# Fitting an antibody to a LuxR-related helical surface

How does an antibody grip a surface where small side chains and exposed backbone lie between charged and hydrophobic groups? Covering such a site strips water from polar atoms, a cost that close packing and hydrogen bonds must repay. The target here is a LuxR C-terminal-related transcriptional regulator from Hyphomicrobiales, and the binder is an antibody Fv.

Target sequence: MRHLRQMLRLAASGTSSREIAVVLGIARSTVQDNLQRAAAVGLNWPLPGDLTDDALESKLFARNGIKQGTRRRV

Starting design: VH: EVQLVQSGAEVKKPGESLKISCKGSGYSFTQSLISWVRQMPGKGLEWMGFIFPGDSETNYAPSFQGQVTISADKSISTAYLQWSSLKASDTAMYYCARREASFTGKRSVSWGQGTLVTVSS VL: DIQMTQSPSSLSASVGDRVTITCRASQSVFDSLAWYQQKPGKAPKLLIYAADTLQSGVPSRFSGSGSGTDFTLTISSLQPEDFATYYCQQDGPLTYTFGQGTKVEIK

Computed backbone of the complex, before any changes:
Amino acid sequence: MRHLRQMLRLAASGTSSREIAVVLGIARSTVQDNLQRAAAVGLNWPLPGDLTDDALESKLFARNGIKQGTRRRV
Amino acid sequence: EVQLVQSGAEVKKPGESLKISCKGSGYSFTQSLISWVRQMPGKGLEWMGFIFPGDSETNYAPSFQGQVTISADKSISTAYLQWSSLKASDTAMYYCARREASFTGKRSVSWGQGTLVTVSS
Amino acid sequence: DIQMTQSPSSLSASVGDRVTITCRASQSVFDSLAWYQQKPGKAPKLLIYAADTLQSGVPSRFSGSGSGTDFTLTISSLQPEDFATYYCQQDGPLTYTFGQGTKVEIK
């Protein structure tokens, strides 16, 4: 999940999901899902200046964030 | 409608400084990526770099790193290309190009009309 | 840095001909590849992005194919307005690179 901000930056510059997946070392389907979530919640680059990485993760995964948030709550 | 209007043609001497501009309208300037592209007389296109005006982050082509400065002023929706000391080899047409900084994968690119820069003794 | 090499540098063709232009990247650019058309005295025009996606408003006689290092632009039936210079561009994660261009001239 640390790569969400970097993923969005790369996508904003026009980098394909295939290339992002290789650069970040994650599945292409994960990249595609995360970009779709970002678009669905109305995010654009640049992200709001006060949006932390934890807040970004929560915004993309609000319902799934309860399940995914078990490792960290800060 | 998206418009990019560039500053007018320039005739300069070697060693002079120069800052040319690209003013946008009809789109969100801060949700954009603005590129500068050089075309020397009779030659192909060369990508120089881009800026995200929303956070002022820049990326340069290796051959242009340290040779020019790309910047933006959000308050007037304007991107800039700047030289501290022009060379005769900087004689070229310079284009700005805008694309939306979005995550959809859909692409829309708008181009300025070009700024001719002539550097001669 | 990534180099993009186009072939041919120029070609002569007649109206109605099928024209093929190739572009080779020095390393994989996946499908991060665009094609542009430029006419004298004009700014470039985007034709194709993501290797094979036709830009809105571009005639269907234009098509793109390829991935990785080898890419092709095809004009299925050349029209008088298609005489121009064509550029490929990789638009990867950090920097962009244009090919050197292919000039398409009337025979």

Numbering runs sequentially along each chain. Antibody residues are labelled heavy or light, and unlabelled residues belong to the target. The site centres on Ala12, Ser13 and Gly14, where a helix ends, and extends to the charged Arg9, Arg18 and Glu19 and to the loop from Leu43 to Pro46.

Each step modifies the baseline, the best design so far. All structures, and all gains, losses and neutral effects, are computed estimates rather than measurements.

## Step 1: heavy F52G

Heavy F52G is predicted to destabilize the complex. Heavy Phe52, in CDR-H2, rests against Arg9, Ala12, Ser13 and Trp45, bridging helix and loop. The variant cannot be placed reliably, but removing the ring probably leaves a gap.

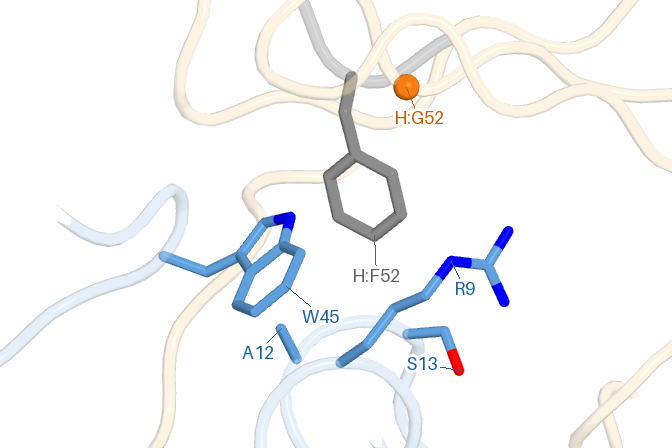
Heavy F52G, with the old side chain in gray, the new residue in orange and target Arg9, Ala12, Ser13 and Trp45 in blue. These views use one predicted model apiece and draw its polar contacts as dashes; a bond that most other predictions lack is treated as absent in the text.

## Step 2: heavy F52I

Isoleucine at the same position, heavy F52I, is also predicted to be destabilizing. No dependable binding mode emerges. Hydrophobicity alone seems insufficient, perhaps because a β-branched chain cannot reproduce a flat ring's reach.

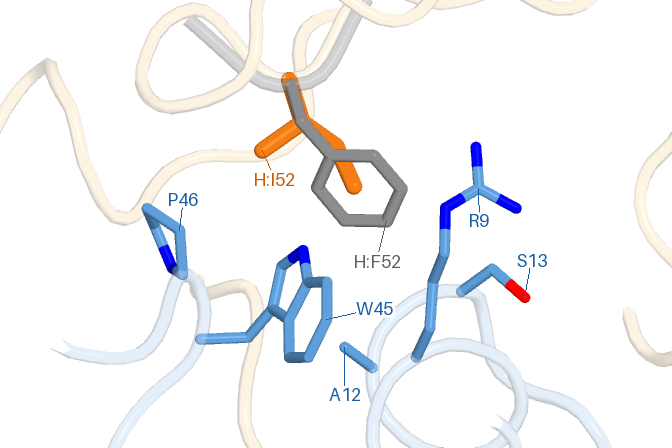
Heavy F52I beside Arg9, Ala12, Ser13, Trp45 and Pro46.

## Step 3: heavy D55Y

Heavy D55Y is expected to destabilize the complex. In CDR-H2, heavy Asp55 hydrogen-bonds to Trp45. The variant's placement is uncertain, though a bulky phenol would plausibly struggle to match the short carboxylate's geometry.

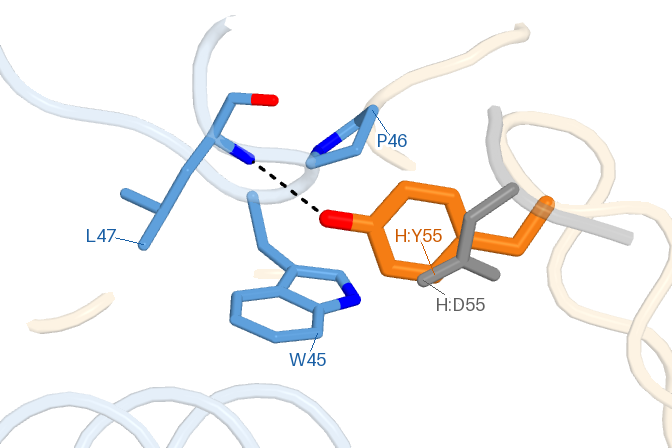
Heavy D55Y with Trp45, Pro46 and Leu47.

## Step 4: heavy G54P

With heavy G54P, predicted stability falls. Heavy Gly54 only grazes Pro46, so its value may lie in the backbone conformation it allows CDR-H2. Proline would restrict that, although there is no trustworthy pose to check.

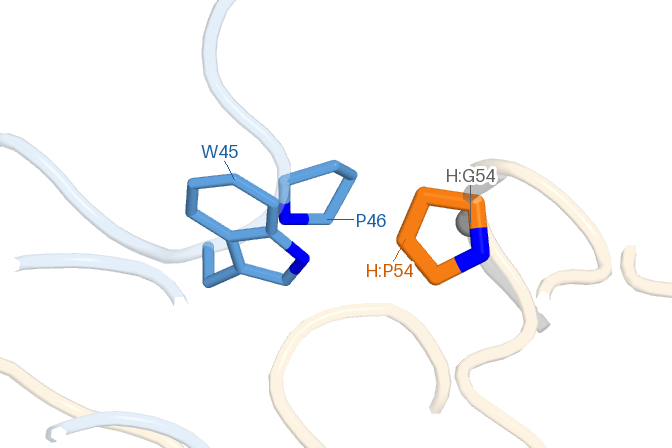
Heavy G54P, laid onto the earlier design's pose, near Trp45 and Pro46.

## Step 5: heavy F52L

Heavy F52L is predicted to destabilize the complex, and its docking remains unresolved. With glycine, isoleucine and leucine all falling short, the surface between Ala12 and Trp45 appears to prefer an aromatic partner.

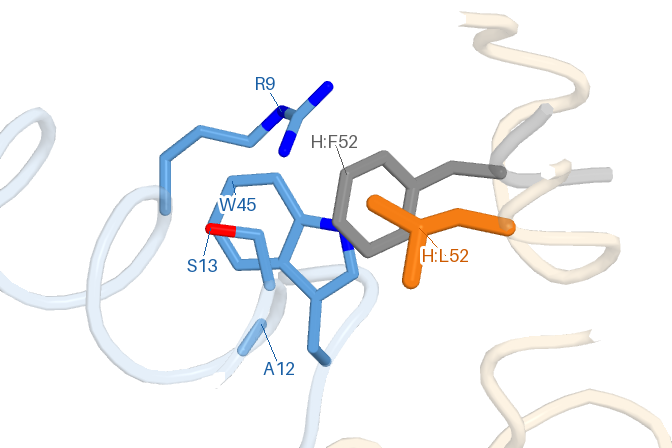
Heavy F52L among Arg9, Ala12, Ser13 and Trp45.

## Step 6: light P93V

Light P93V lowers the computed stability, so the starting design remains the baseline. Light Pro93, in CDR-L3, lies against Thr15 and Glu19. Valine is similar in size, which suggests that proline's backbone constraint matters, but the variant has no reliable pose.

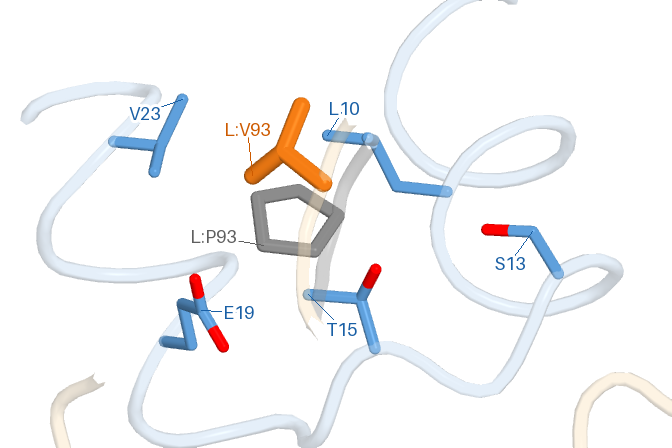
Light P93V with Leu10, Ser13, Thr15, Glu19 and Val23.

## Step 7: light D91N

Light D91N is predicted to stabilize the complex and enters the baseline. Before and after, this CDR-L3 residue merely brushes Ser13, Gly14 and Thr15. Elsewhere, heavy Asp55 now meets Pro46, heavy Arg99 hydrogen-bonds to the Ala12 backbone, and light Pro93 gives up Glu19 while its backbone bonds to Arg9. A neutral amide may be cheaper to bury than a carboxylate beside the carbonyls at a helix end, letting the interface settle.

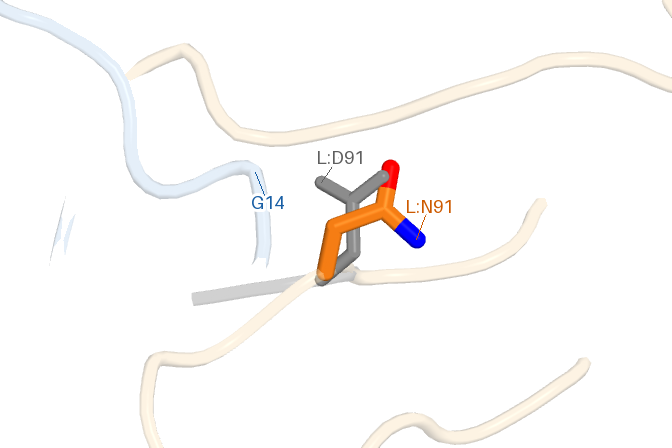
Light D91N next to Gly14.

## Step 8: heavy G54R

Heavy G54R is predicted to destabilize the complex severely. A glycine that scarcely reaches Pro46 becomes long and charged, and no credible pose results. As with proline, the CDR-H2 turn may lose the room or flexibility it needs.

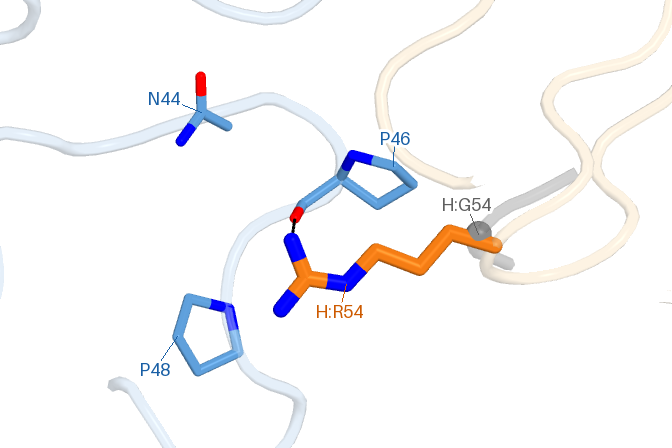
Heavy G54R with Asn44, Pro46 and Pro48.

## Step 9: heavy R99M

Heavy R99M raises predicted stability and is carried forward. In CDR-H3, the arginine's hydrogen bond to the Ala12 backbone gives way to methionine packing against Ser13. Heavy Phe103 loses its packing with Trp45, as does heavy Arg107 with Gly14. The contacts alone do not explain the gain; avoiding a partly buried charge might.

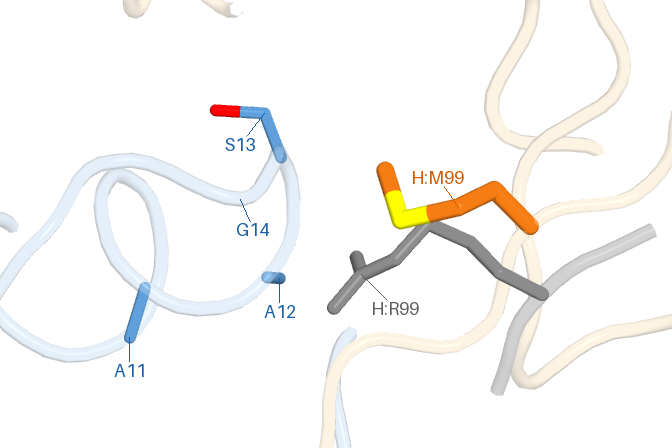
Heavy R99M beside Ala11, Ala12, Ser13 and Gly14.

## Step 10: heavy Q31A

Heavy Q31A leaves predicted stability essentially unchanged, and the baseline keeps glutamine. Either residue at this CDR-H1 position touches Asn44, so the amide seems to contribute little.

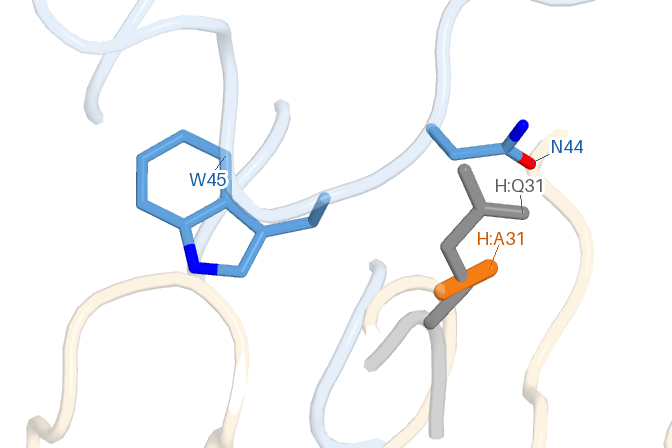
Heavy Q31A near Asn44 and Trp45.

## Step 11: light N91H

Light N91H is expected to destabilize the complex. Histidine turns a glancing contact into a hydrogen bond with the Gly14 backbone, and heavy Asn59 gains a bond to Arg9. However, the light Pro93 backbone loses its bonds to Arg9 and Ser13, and heavy Glu57 stops packing against Arg9. Accommodating the ring apparently costs more than the new bonds return.

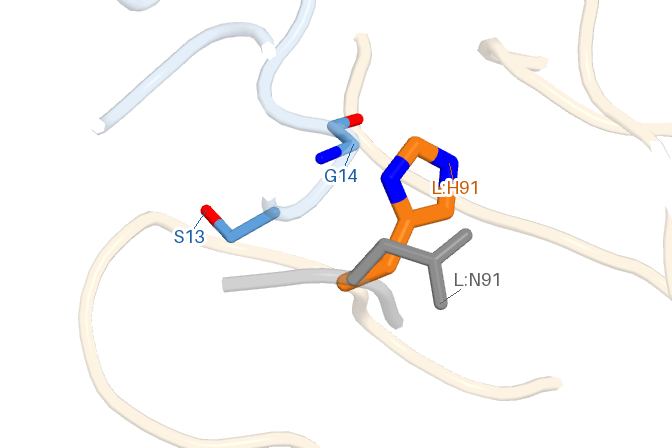
Light N91H with Ser13 and Gly14.

## Step 12: heavy G54K

For heavy G54K, the prediction is strong destabilization. Little direct contact with Pro46 is at stake, and the variant cannot be positioned with confidence. Proline, arginine and lysine together suggest a structural role for this glycine, with long cationic chains especially costly.

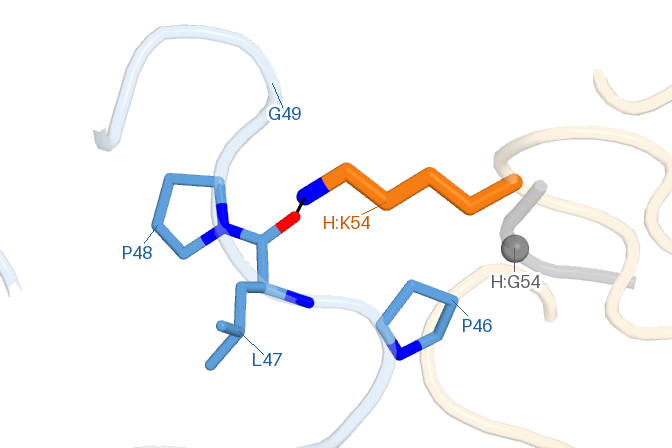
Heavy G54K alongside Pro46, Leu47, Pro48 and Gly49.

## Step 13: heavy F103L

Heavy F103L is predicted to destabilize the complex. Heavy Phe103 reaches from CDR-H3 into a largely nonpolar pocket lined by Leu8, Ala11, Leu35, Ala38, Ala39, Leu43 and Asn44. Leucine retains only Leu8, Ala38 and Ala39, and heavy Asp55 slips off Pro46. The smaller side chain probably underfills the pocket.

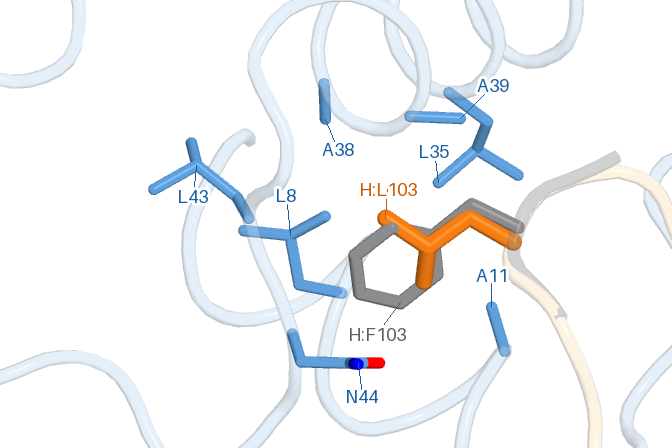
Heavy F103L among Leu8, Ala11, Leu35, Ala38, Ala39, Leu43 and Asn44.

## Step 14: heavy Q31N and light P93I

Together, heavy Q31N and light P93I are predicted to destabilize the complex greatly. Heavy Asn31 keeps the Asn44 contact. Light Ile93 still touches Leu10 and adds Glu19 and Val23, but lacks the proline's backbone hydrogen bonds to Arg9 and Ser13. Heavy Phe103 also picks up Ala12. The earlier valine result makes the lost proline a suspect, though neither substitution is tested alone.

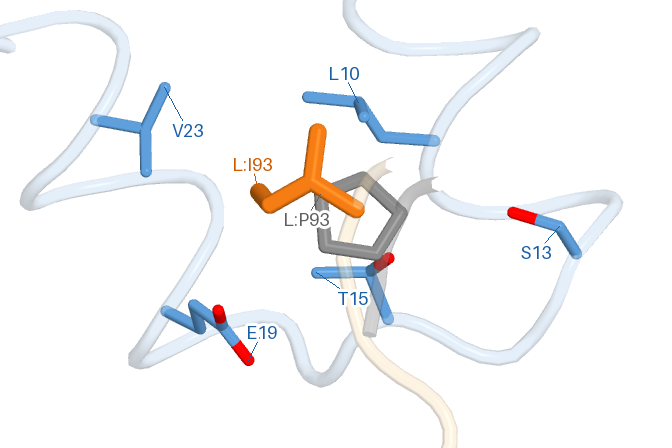
Light P93I with Leu10, Ser13, Thr15, Glu19 and Val23.

## Step 15: heavy L33D

Heavy L33D brings a large predicted loss of stability. Heavy Leu33, in CDR-H1, sits against Ser13. The variant's pose is undetermined, but aspartate would presumably sacrifice that packing and put negative charge near the helix-end carbonyls.

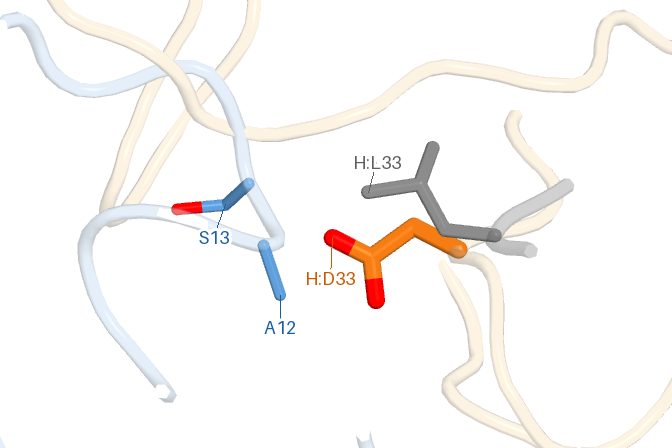
Heavy L33D, superimposed on the earlier design's pose, beside Ala12 and Ser13.

## Step 16: heavy E57W and heavy T104L

Heavy E57W and heavy T104L are jointly predicted to stabilize the complex, and both join the baseline. In CDR-H2, tryptophan forfeits the salt bridge to Arg9 but still lies against that residue and extends to Ser13. In CDR-H3, leucine packs against Gln36 and Ala39, which threonine hardly reaches.

Around them, heavy Phe52 exchanges Arg9 and Ser13 for Pro46, heavy Asp55 regains its hydrogen bond to Trp45, and the light Pro93 backbone releases Arg9. Broader nonpolar coverage plausibly outweighs the lost polar interactions, but the credit cannot be divided between the substitutions.

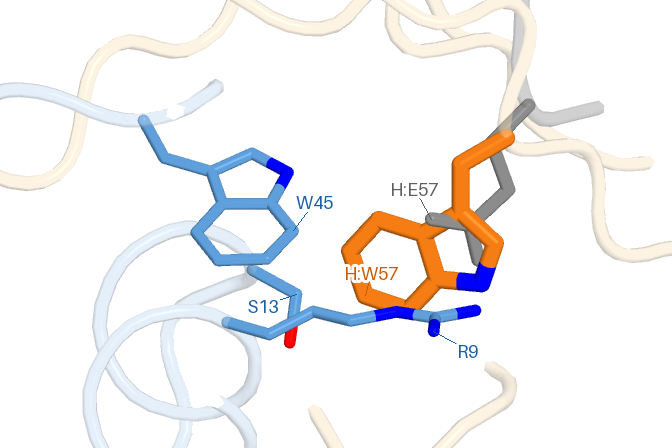
Heavy E57W with Arg9, Ser13 and Trp45.

## Step 17: light P93I and light Y96R

Combining light P93I with light Y96R is predicted to destabilize the complex sharply. Isoleucine contacts Leu10, Thr15, Glu19 and Val23 but loses the proline's backbone bond to Ser13. Light Arg96, also in CDR-L3, bonds to the Ser13 backbone as tyrosine does.

Although heavy Arg107 gains packing with Gly14, heavy Phe50 leaves Ser13, heavy Asp55 leaves Pro46, and light Ser32 loses its bond to the Ser16 backbone. An altered loop, the added charge or both could be responsible.

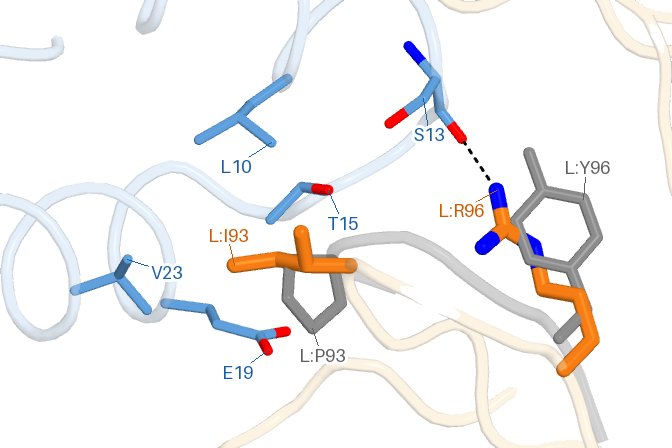
Light P93I and light Y96R with Leu10, Ser13, Thr15, Glu19 and Val23.

## The resulting design

The best design comes from step 16 and carries light D91N with heavy R99M, E57W and T104L. Its complex is predicted to be far more stable than the starting one, with moderate confidence in the modelled interface.

Final design: VH: EVQLVQSGAEVKKPGESLKISCKGSGYSFTQSLISWVRQMPGKGLEWMGFIFPGDSWTNYAPSFQGQVTISADKSISTAYLQWSSLKASDTAMYYCARMEASFLGKRSVSWGQGTLVTVSS VL: DIQMTQSPSSLSASVGDRVTITCRASQSVFDSLAWYQQKPGKAPKLLIYAADTLQSGVPSRFSGSGSGTDFTLTISSLQPEDFATYYCQQNGPLTYTFGQGTKVEIK

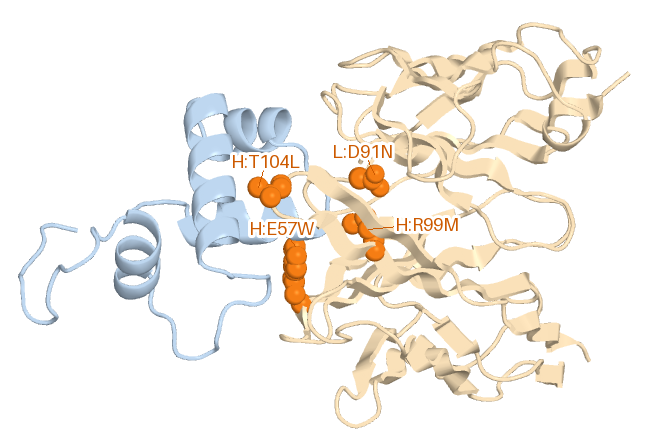
The whole final complex, with the target in pale blue, the binder in pale orange and side chains that differ from the start as orange spheres.

## What this target wants

The predictions favor aromatic rings at heavy 103, in the pocket between Leu8 and Leu43, and at heavy 52, against Ala12, Trp45 and Pro46. Heavy Trp57 and heavy Leu104, favored as a pair, extend that packing. Around Ser13, the preference is for neutral side chains: leucine at heavy 33, methionine at heavy 99 and a compact amide at light 91.

Polar contacts complete the modelled interface. Heavy Asp55 bonds to Trp45 and is preferred over tyrosine. Heavy Arg107 bonds to the Gly14 backbone, light Tyr96 to the Ser13 backbone, and light Asp31 and light Ser32 engage the patch of Ser16, Arg18 and Glu19, although these positions are not tested individually. Heavy 31 tolerates alanine.

The predictions argue against replacing heavy Gly54 or light Pro93, trading the central phenylalanines for aliphatic residues, or adding charge beside Ser13. An extra local contact is not expected to help when the surrounding interface must loosen to make it.